Researcher: An arginine on a target loop is held by both antibody chains at once, so that seems the place to begin. The target is the regulator of nucleoside diphosphate kinase from Dongia, possibly just one domain of it.

Target sequence: MIRHDNQPPIVISEAEHARLSNLAEANRHLPGVADYLLTELERATIASDSELGRDIVTMNTELEYRDESTGATRRVTLVYPEAQDIAAWKISVLTPVGAALIGLAAGQSIAFEDRTGETRRLTVTRIFERGT

Starting antibody Fv: VH: EVQLVESGGGLVQPGGSLRLSCAASGFTIHMSYIHWVRQAPGKGLEWVARILVVAGVTRYADSVKGRFTISADTSKNTAYLQMNSLRAEDTAVYYCSRSDLRYDYVPDVWGQGTLVTVSS VL: DIQMTQSPSSLSASVGDRVTITCRASQDISDYLAWYQQKPGKAPKLLIYSASTLQSGVPSRFSGSRSGTDFTLTISSLQPEDFATYYCQQDYDYTTTFGQGTKVEIK

Here is the predicted structure of the unmutated complex.
Amino acid sequence: MIRHDNQPPIVISEAEHARLSNLAEANRHLPGVADYLLTELERATIASDSELGRDIVTMNTELEYRDESTGATRRVTLVYPEAQDIAAWKISVLTPVGAALIGLAAGQSIAFEDRTGETRRLTVTRIFERGT
Amino acid sequence: EVQLVESGGGLVQPGGSLRLSCAASGFTIHMSYIHWVRQAPGKGLEWVARILVVAGVTRYADSVKGRFTISADTSKNTAYLQMNSLRAEDTAVYYCSRSDLRYDYVPDVWGQGTLVTVSS
Amino acid sequence: DIQMTQSPSSLSASVGDRVTITCRASQDISDYLAWYQQKPGKAPKLLIYSASTLQSGVPSRFSGSRSGTDFTLTISSLQPEDFATYYCQQDYDYTTTFGQGTKVEIK
Repeated sequence: MIRHDNQPPIVISEAEHARLSNLAEANRHLPGVADYLLTELERATIASDSELGRDIVTMNTELEYRDESTGATRRVTLVYPEAQDIAAWKISVLTPVGAALIGLAAGQSIAFEDRTGETRRLTVTRIFERGT
Repeated sequence: EVQLVESGGGLVQPGGSLRLSCAASGFTIHMSYIHWVRQAPGKGLEWVARILVVAGVTRYADSVKGRFTISADTSKNTAYLQMNSLRAEDTAVYYCSRSDLRYDYVPDVWGQGTLVTVSS
Repeated sequence: DIQMTQSPSSLSASVGDRVTITCRASQDISDYLAWYQQKPGKAPKLLIYSASTLQSGVPSRFSGSRSGTDFTLTISSLQPEDFATYYCQQDYDYTTTFGQGTKVEIK
């Protein structure tokens, strides 16, 4: 998982930034994704936990994204790894898609190269009510 | 005191261009949505565009897509609306407004408006 | 696009009357609806957000309610300063839409 040029600004709450940093540090054995997430956390704008509405992808958030390379649209919930459930469309933040989506606003796009060298471009099209 | 002041309105011919400014004071625009909402004479409110400044995400009404561009300059605490290929139906008072990240798209602070007249 | 159908387009009422204005959304928008007051020559003023939450500094005679896709603004006892045009706004979708407005005239 390789960061593309011109990464969009991202916003992450103070509490989630701390927890995600610890999670990524504990999982540095994962090829590429943990380092990707740490780099994203380093550049993130940090907001207080009470400052965010429904327009930012946070943990336990149900969202819709479009993969612009395939045209596919997916509705998923972004979760911590222990809550991953592919059959229920709960994707871990420690996956390429999950790590790319955290902290994006609805309408933002992000690109990265996958392990096969193909460019993936994801657009957050909608964010639904936030889980706790 | 939280304020927004629009400027840049005026008379322009069809097909022309204008740039509106929305200067903010009493708060920083970085963590805000800035909106443009217009009102044709004697008509209702029409949302035109919005930017979430921190994220750089822009949204436009279908009636202005491809012709109008919203932007922000945090160093000047100012948002802009670049209006190109203007039409008679773009004649309106243009308001800028602000909403908090917490309240998303519900403006709580409005400027006084600036009149744009598109006429031969 | 989500269409907001506001009714009536105008009404006349006396000071002290109970006034109701309705807004119907073309689809479910949850509670993502706001109400604005606009006086002639002035910018709109936020009254209510989230369908029923009163904005700070707005008199308690204003209230909002929701029944499905029908939203109501109520002024319990109309005052002379309430002569204005009122707009609803959905904030559910990323393409914001307003109702057409309701002009309230004092008899």

How does the site look?

Modeller: Every structure and binding outcome here is a computed prediction, with nothing measured. Numbering is sequential along each chain; HC is the antibody's heavy chain and LC its light chain. Your arginine, target Arg54, forms salt bridges with HC Asp104 and LC Asp91. Its neighbour Asp55 hydrogen-bonds to HC Tyr33 and HC Tyr105.

Researcher: What happens with HC Leu101 to Gly in CDR-H3 and LC Tyr92 to Pro in CDR-L3?

Modeller: The mutant is predicted to bind much worse, so the start remains the running best. HC Leu101 bonds backbone to backbone with target Gly53, and LC Tyr92 makes a backbone hydrogen bond to target Arg54. The mutant cannot be placed reliably. Glycine loosens a loop and proline restricts it, so either might disrupt those bonds.

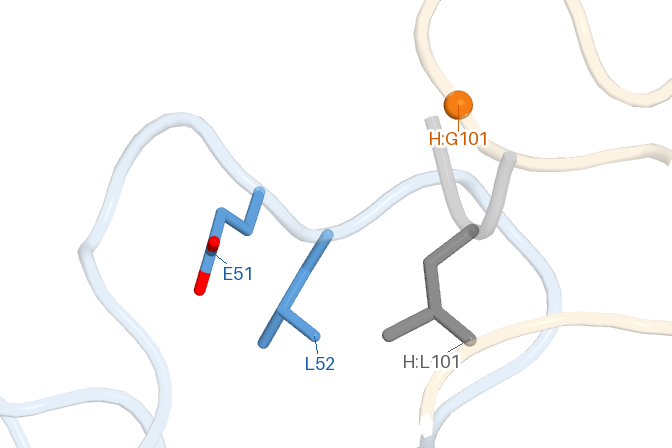
HC Leu101 to Gly, overlaid on the earlier pose near target Glu51 and Leu52, with the old side chain gray, the new orange and target residues blue. Dashes in these pictures mark polar contacts in a single prediction; only those that persist from model to model count as bonds in the text.

Researcher: And HC Arg102 to Lys, in CDR-H3?

Modeller: The modelled interaction gets stronger, and this becomes the running best. Lysine keeps the positive charge and the contacts with target Ser50 and Glu51, adding a backbone-to-backbone hydrogen bond with Glu51. LC Tyr32 also reaches target Glu129. A backbone bond needs no particular side chain, so the gain may reflect how the loop settles.

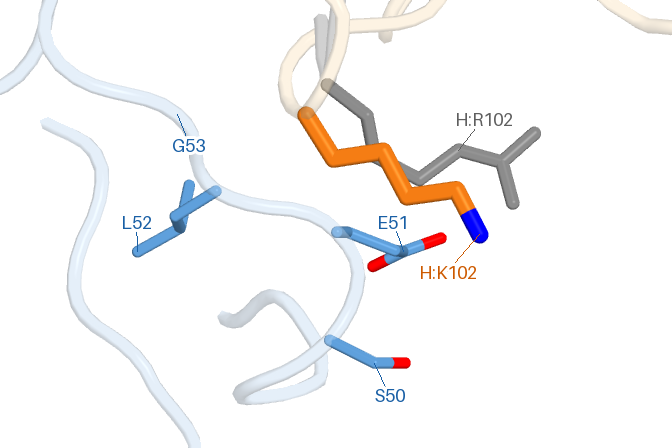
HC Arg102 to Lys beside target Ser50, Glu51, Leu52 and Gly53.

Researcher: What about HC Leu52 to Met with HC Ala55 to Val, both in CDR-H2?

Modeller: The pair is predicted to be helpful and joins the running best. Leucine only grazes target Asp55, Ile56 and Ala105, whereas flexible methionine nestles against them. Valine loses alanine's backbone hydrogen bond to target Gln108 but touches both Gln108 and Pro9. HC Met31 loses contact with target Thr45. Better nonpolar packing plausibly outweighs the losses, though neither mutation can be credited alone.

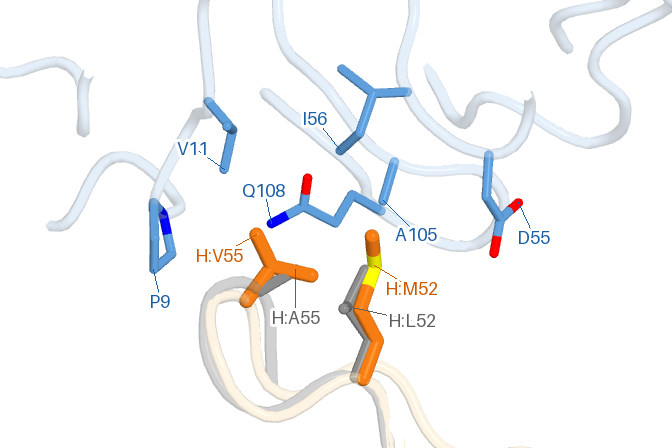
HC Leu52 to Met and HC Ala55 to Val among target Pro9, Asp55, Ile56, Ala105 and Gln108.

Researcher: Suppose we combine HC Lys102 to Arg with LC Tyr32 to Leu, in CDR-L1?

Modeller: The modelled interaction gets far weaker, and neither is kept. Arginine trades the target Glu51 contacts for a hydrogen bond to the Ser50 backbone. Leucine still touches target Arg54 but loses tyrosine's packing and hydrogen bond with Glu129. HC Arg59 also releases the backbone of target Ala106. Losing the tyrosine may matter, but this pair cannot separate the causes.

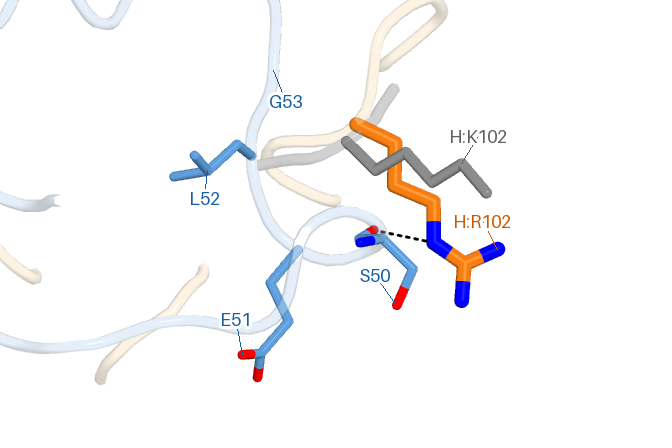
HC Lys102 to Arg near target Ser50 and Glu51.

Researcher: How does LC Tyr94 to Phe fare, in CDR-L3?

Modeller: It is predicted to be very harmful and is dropped. Tyrosine lies against target Ala106 and Arg126 and hydrogen-bonds to the Ile127 backbone. Phenylalanine holds no lasting contact, and HC Asp104 loses its bond to the target Arg54 backbone. Only a hydroxyl is removed, so I infer that it anchors the ring.

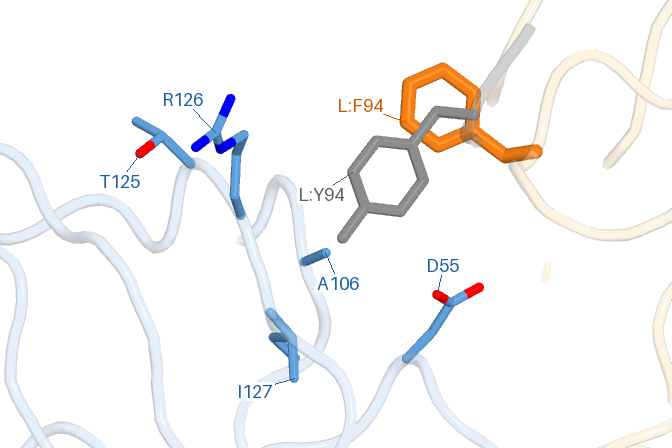
LC Tyr94 to Phe beside target Ala106, Arg126 and Ile127.

Researcher: And HC Val55 to Met together with LC Tyr94 to Glu?

Modeller: This mutant is predicted to bind far worse, so the running best stands. Methionine extends valine's contacts to target Ile10, Val11, Leu104 and Ala105, and makes a backbone hydrogen bond to Gln108. Glutamate, however, keeps none of tyrosine's contacts, and HC Arg59 lets go of target Ala106. Given the phenylalanine result, the missing tyrosine is the likelier cause.

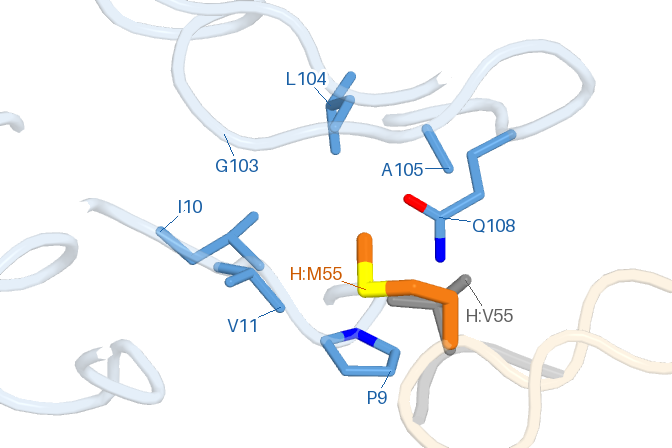
HC Val55 to Met among target Pro9, Ile10, Val11, Leu104, Ala105 and Gln108.

Researcher: What does HC Lys102 to Arg do alone?

Modeller: It is predicted to be harmless, with no clear gain, so lysine stays. Arginine keeps the backbone bond and packing with target Glu51 and adds contact with Ser50. Either residue seems to serve in this setting, which points to LC Tyr32 to Leu in the earlier pair's decline.

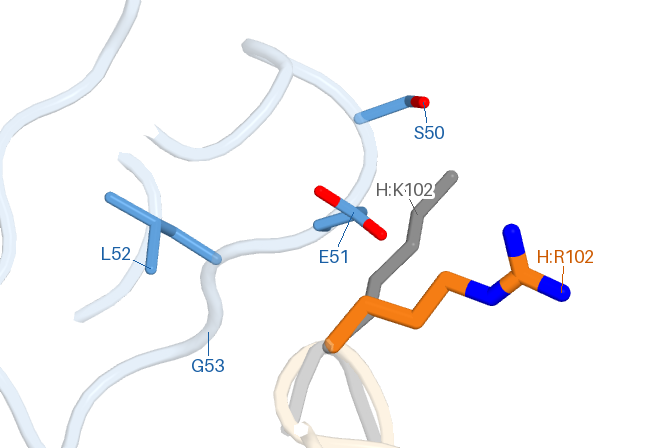
HC Lys102 to Arg with target Ser50, Glu51, Leu52 and Gly53.

Researcher: And HC Lys102 to Arg with LC Thr53 to Ser, in CDR-L2?

Modeller: The modelled interaction stays about the same, as does the running best. Arginine again touches target Ser50 and Glu51 and keeps the backbone bond. Neither threonine nor serine steadily engages the target, so removing a methyl group there probably matters little.

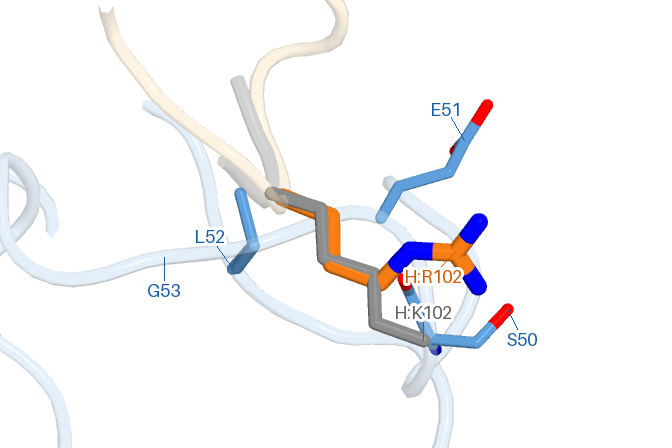
HC Lys102 to Arg alongside target Ser50 and Glu51.

Researcher: What about HC Asp100 to Glu with HC Lys102 to Arg, both in CDR-H3?

Modeller: The mutant is predicted to bind better, and both mutations enter the running best. Arginine makes the same contacts with target Ser50 and Glu51 as when introduced alone. Since that was neutral, the gain seems to come from the longer glutamate. Neither acid has a stable target contact, so the contacts do not explain it.

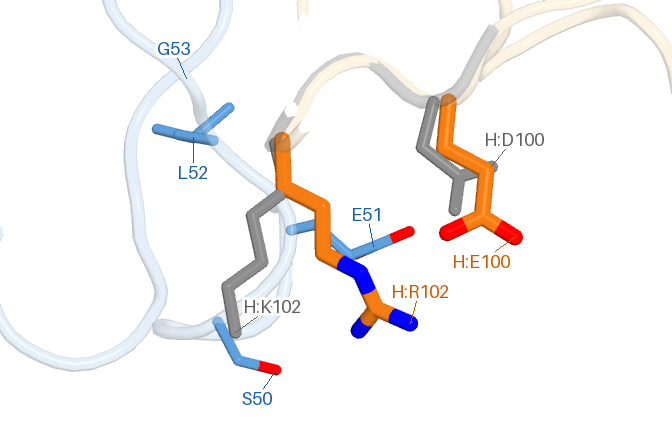
HC Asp100 to Glu and HC Lys102 to Arg near target Ser50, Glu51, Leu52 and Gly53.

Researcher: How about HC Val55 to Phe with HC Asp104 to Glu, in CDR-H3?

Modeller: The modelled interaction gets weaker, and both are discarded. Phenylalanine adds contacts with target Ile10, Val11, Ile56 and Ala105. Glutamate keeps aspartate's bonds to target Arg54 and adds a salt bridge to Arg130. But HC Val54 leaves target Thr45, HC Leu101 loses its bond to Gly53, and LC Tyr32 its bond to Glu129. Either larger side chain may be displacing its neighbours.

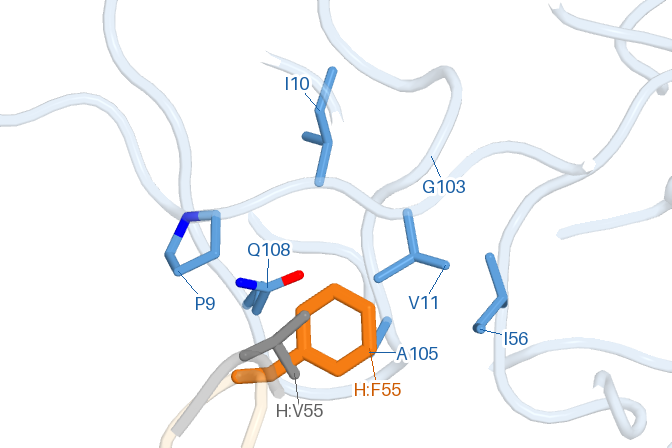
HC Val55 to Phe among target Pro9, Ile10, Val11, Ile56, Ala105 and Gln108.

Researcher: What comes of LC Tyr92 to Trp?

Modeller: Predicted binding is essentially unchanged, and tyrosine stays. Both residues hydrogen-bond to target Arg54 through their backbone, which probably explains why a different ring is tolerated.

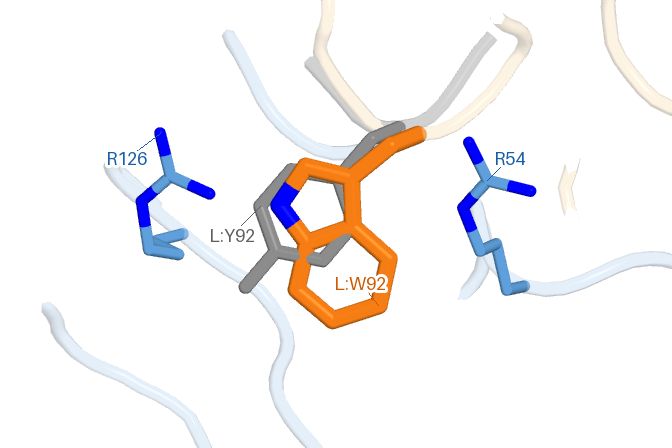
LC Tyr92 to Trp near target Arg54 and Arg126.

Researcher: And HC Val57 to Leu, in CDR-H2?

Modeller: That is predicted to be harmful, so valine remains. Leucine touches target Gly107 as well as Gln108, but CDR-L3 rearranges its contacts. LC Tyr92 picks up target Arg126, while LC Asp93 loses its salt bridge to it and LC Tyr94 stops packing against Ala106 and Arg126. The extra bulk may shift the whole fit.

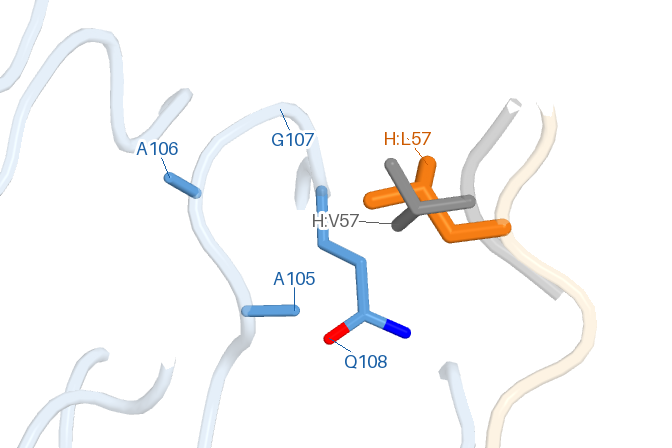
HC Val57 to Leu beside target Ala106, Gly107 and Gln108.

Researcher: What does LC Tyr32 to Val do?

Modeller: The mutant is predicted to bind worse and is set aside. Tyrosine spans target Arg54 and Glu129, while valine holds neither. HC Asp104 and LC Tyr92 also lose hydrogen bonds to Arg54, although LC Tyr94 gains one to target Asp55. Like leucine, valine lacks the reach and hydroxyl that Glu129 appears to need.

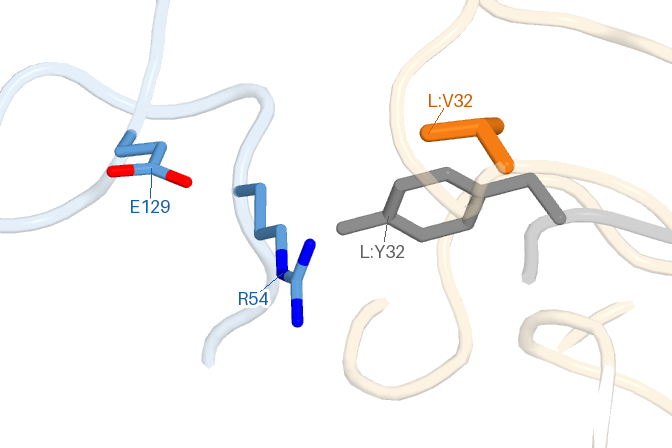
LC Tyr32 to Val with target Arg54 and Glu129.

Researcher: And LC Tyr94 to Ser?

Modeller: The modelled interaction weakens, leaving the running best unchanged. Serine loses the contacts with target Ala106, Arg126 and Ile127. HC Arg59 also releases Ala106, and LC Tyr32 releases target Glu129. A hydroxyl apparently needs the ring to carry it far enough.

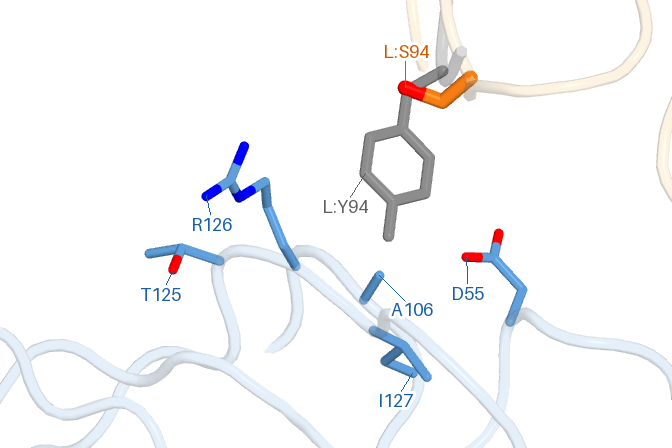
LC Tyr94 to Ser near target Ala106, Arg126 and Ile127.

Researcher: Which design comes out best overall?

Modeller: The one carrying HC Leu52 to Met, HC Ala55 to Val and HC Asp100 to Glu, with HC Arg102 restored. It is predicted to bind far better than the start, with a confidently modelled interface.

Final sequence: VH: EVQLVESGGGLVQPGGSLRLSCAASGFTIHMSYIHWVRQAPGKGLEWVARIMVVVGVTRYADSVKGRFTISADTSKNTAYLQMNSLRAEDTAVYYCSRSELRYDYVPDVWGQGTLVTVSS VL: DIQMTQSPSSLSASVGDRVTITCRASQDISDYLAWYQQKPGKAPKLLIYSASTLQSGVPSRFSGSRSGTDFTLTISSLQPEDFATYYCQQDYDYTTTFGQGTKVEIK

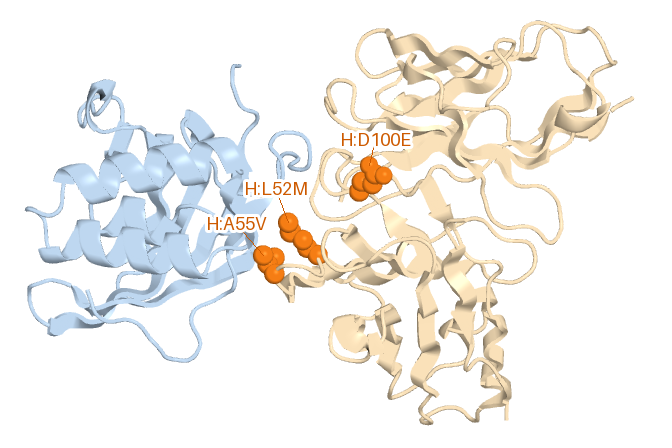
The final complex, with the target pale blue, the binder pale orange and side chains differing from the start as orange spheres.

Researcher: So what does this target want from a binder?

Modeller: The predictions favor keeping aspartates at HC 104 and LC 91 for target Arg54, and tyrosines at HC 33 and HC 105 for target Asp55. They favor tyrosine at LC 32 and LC 94, reaching target Glu129 and the Ile127 backbone, with LC Asp93 and HC Arg59 holding target Arg126 and Ala106.

In CDR-H2 they prefer moderate nonpolar side chains: methionine at HC 52 and valines at HC 54, 55 and 57. HC 100 does better with glutamate, HC 102 accepts arginine or lysine, and LC 92 accepts tyrosine or tryptophan. They argue against replacing LC Tyr32 or LC Tyr94, combining glycine at HC 101 with proline at LC 92, and adding bulk that gains local contacts at the expense of established ones.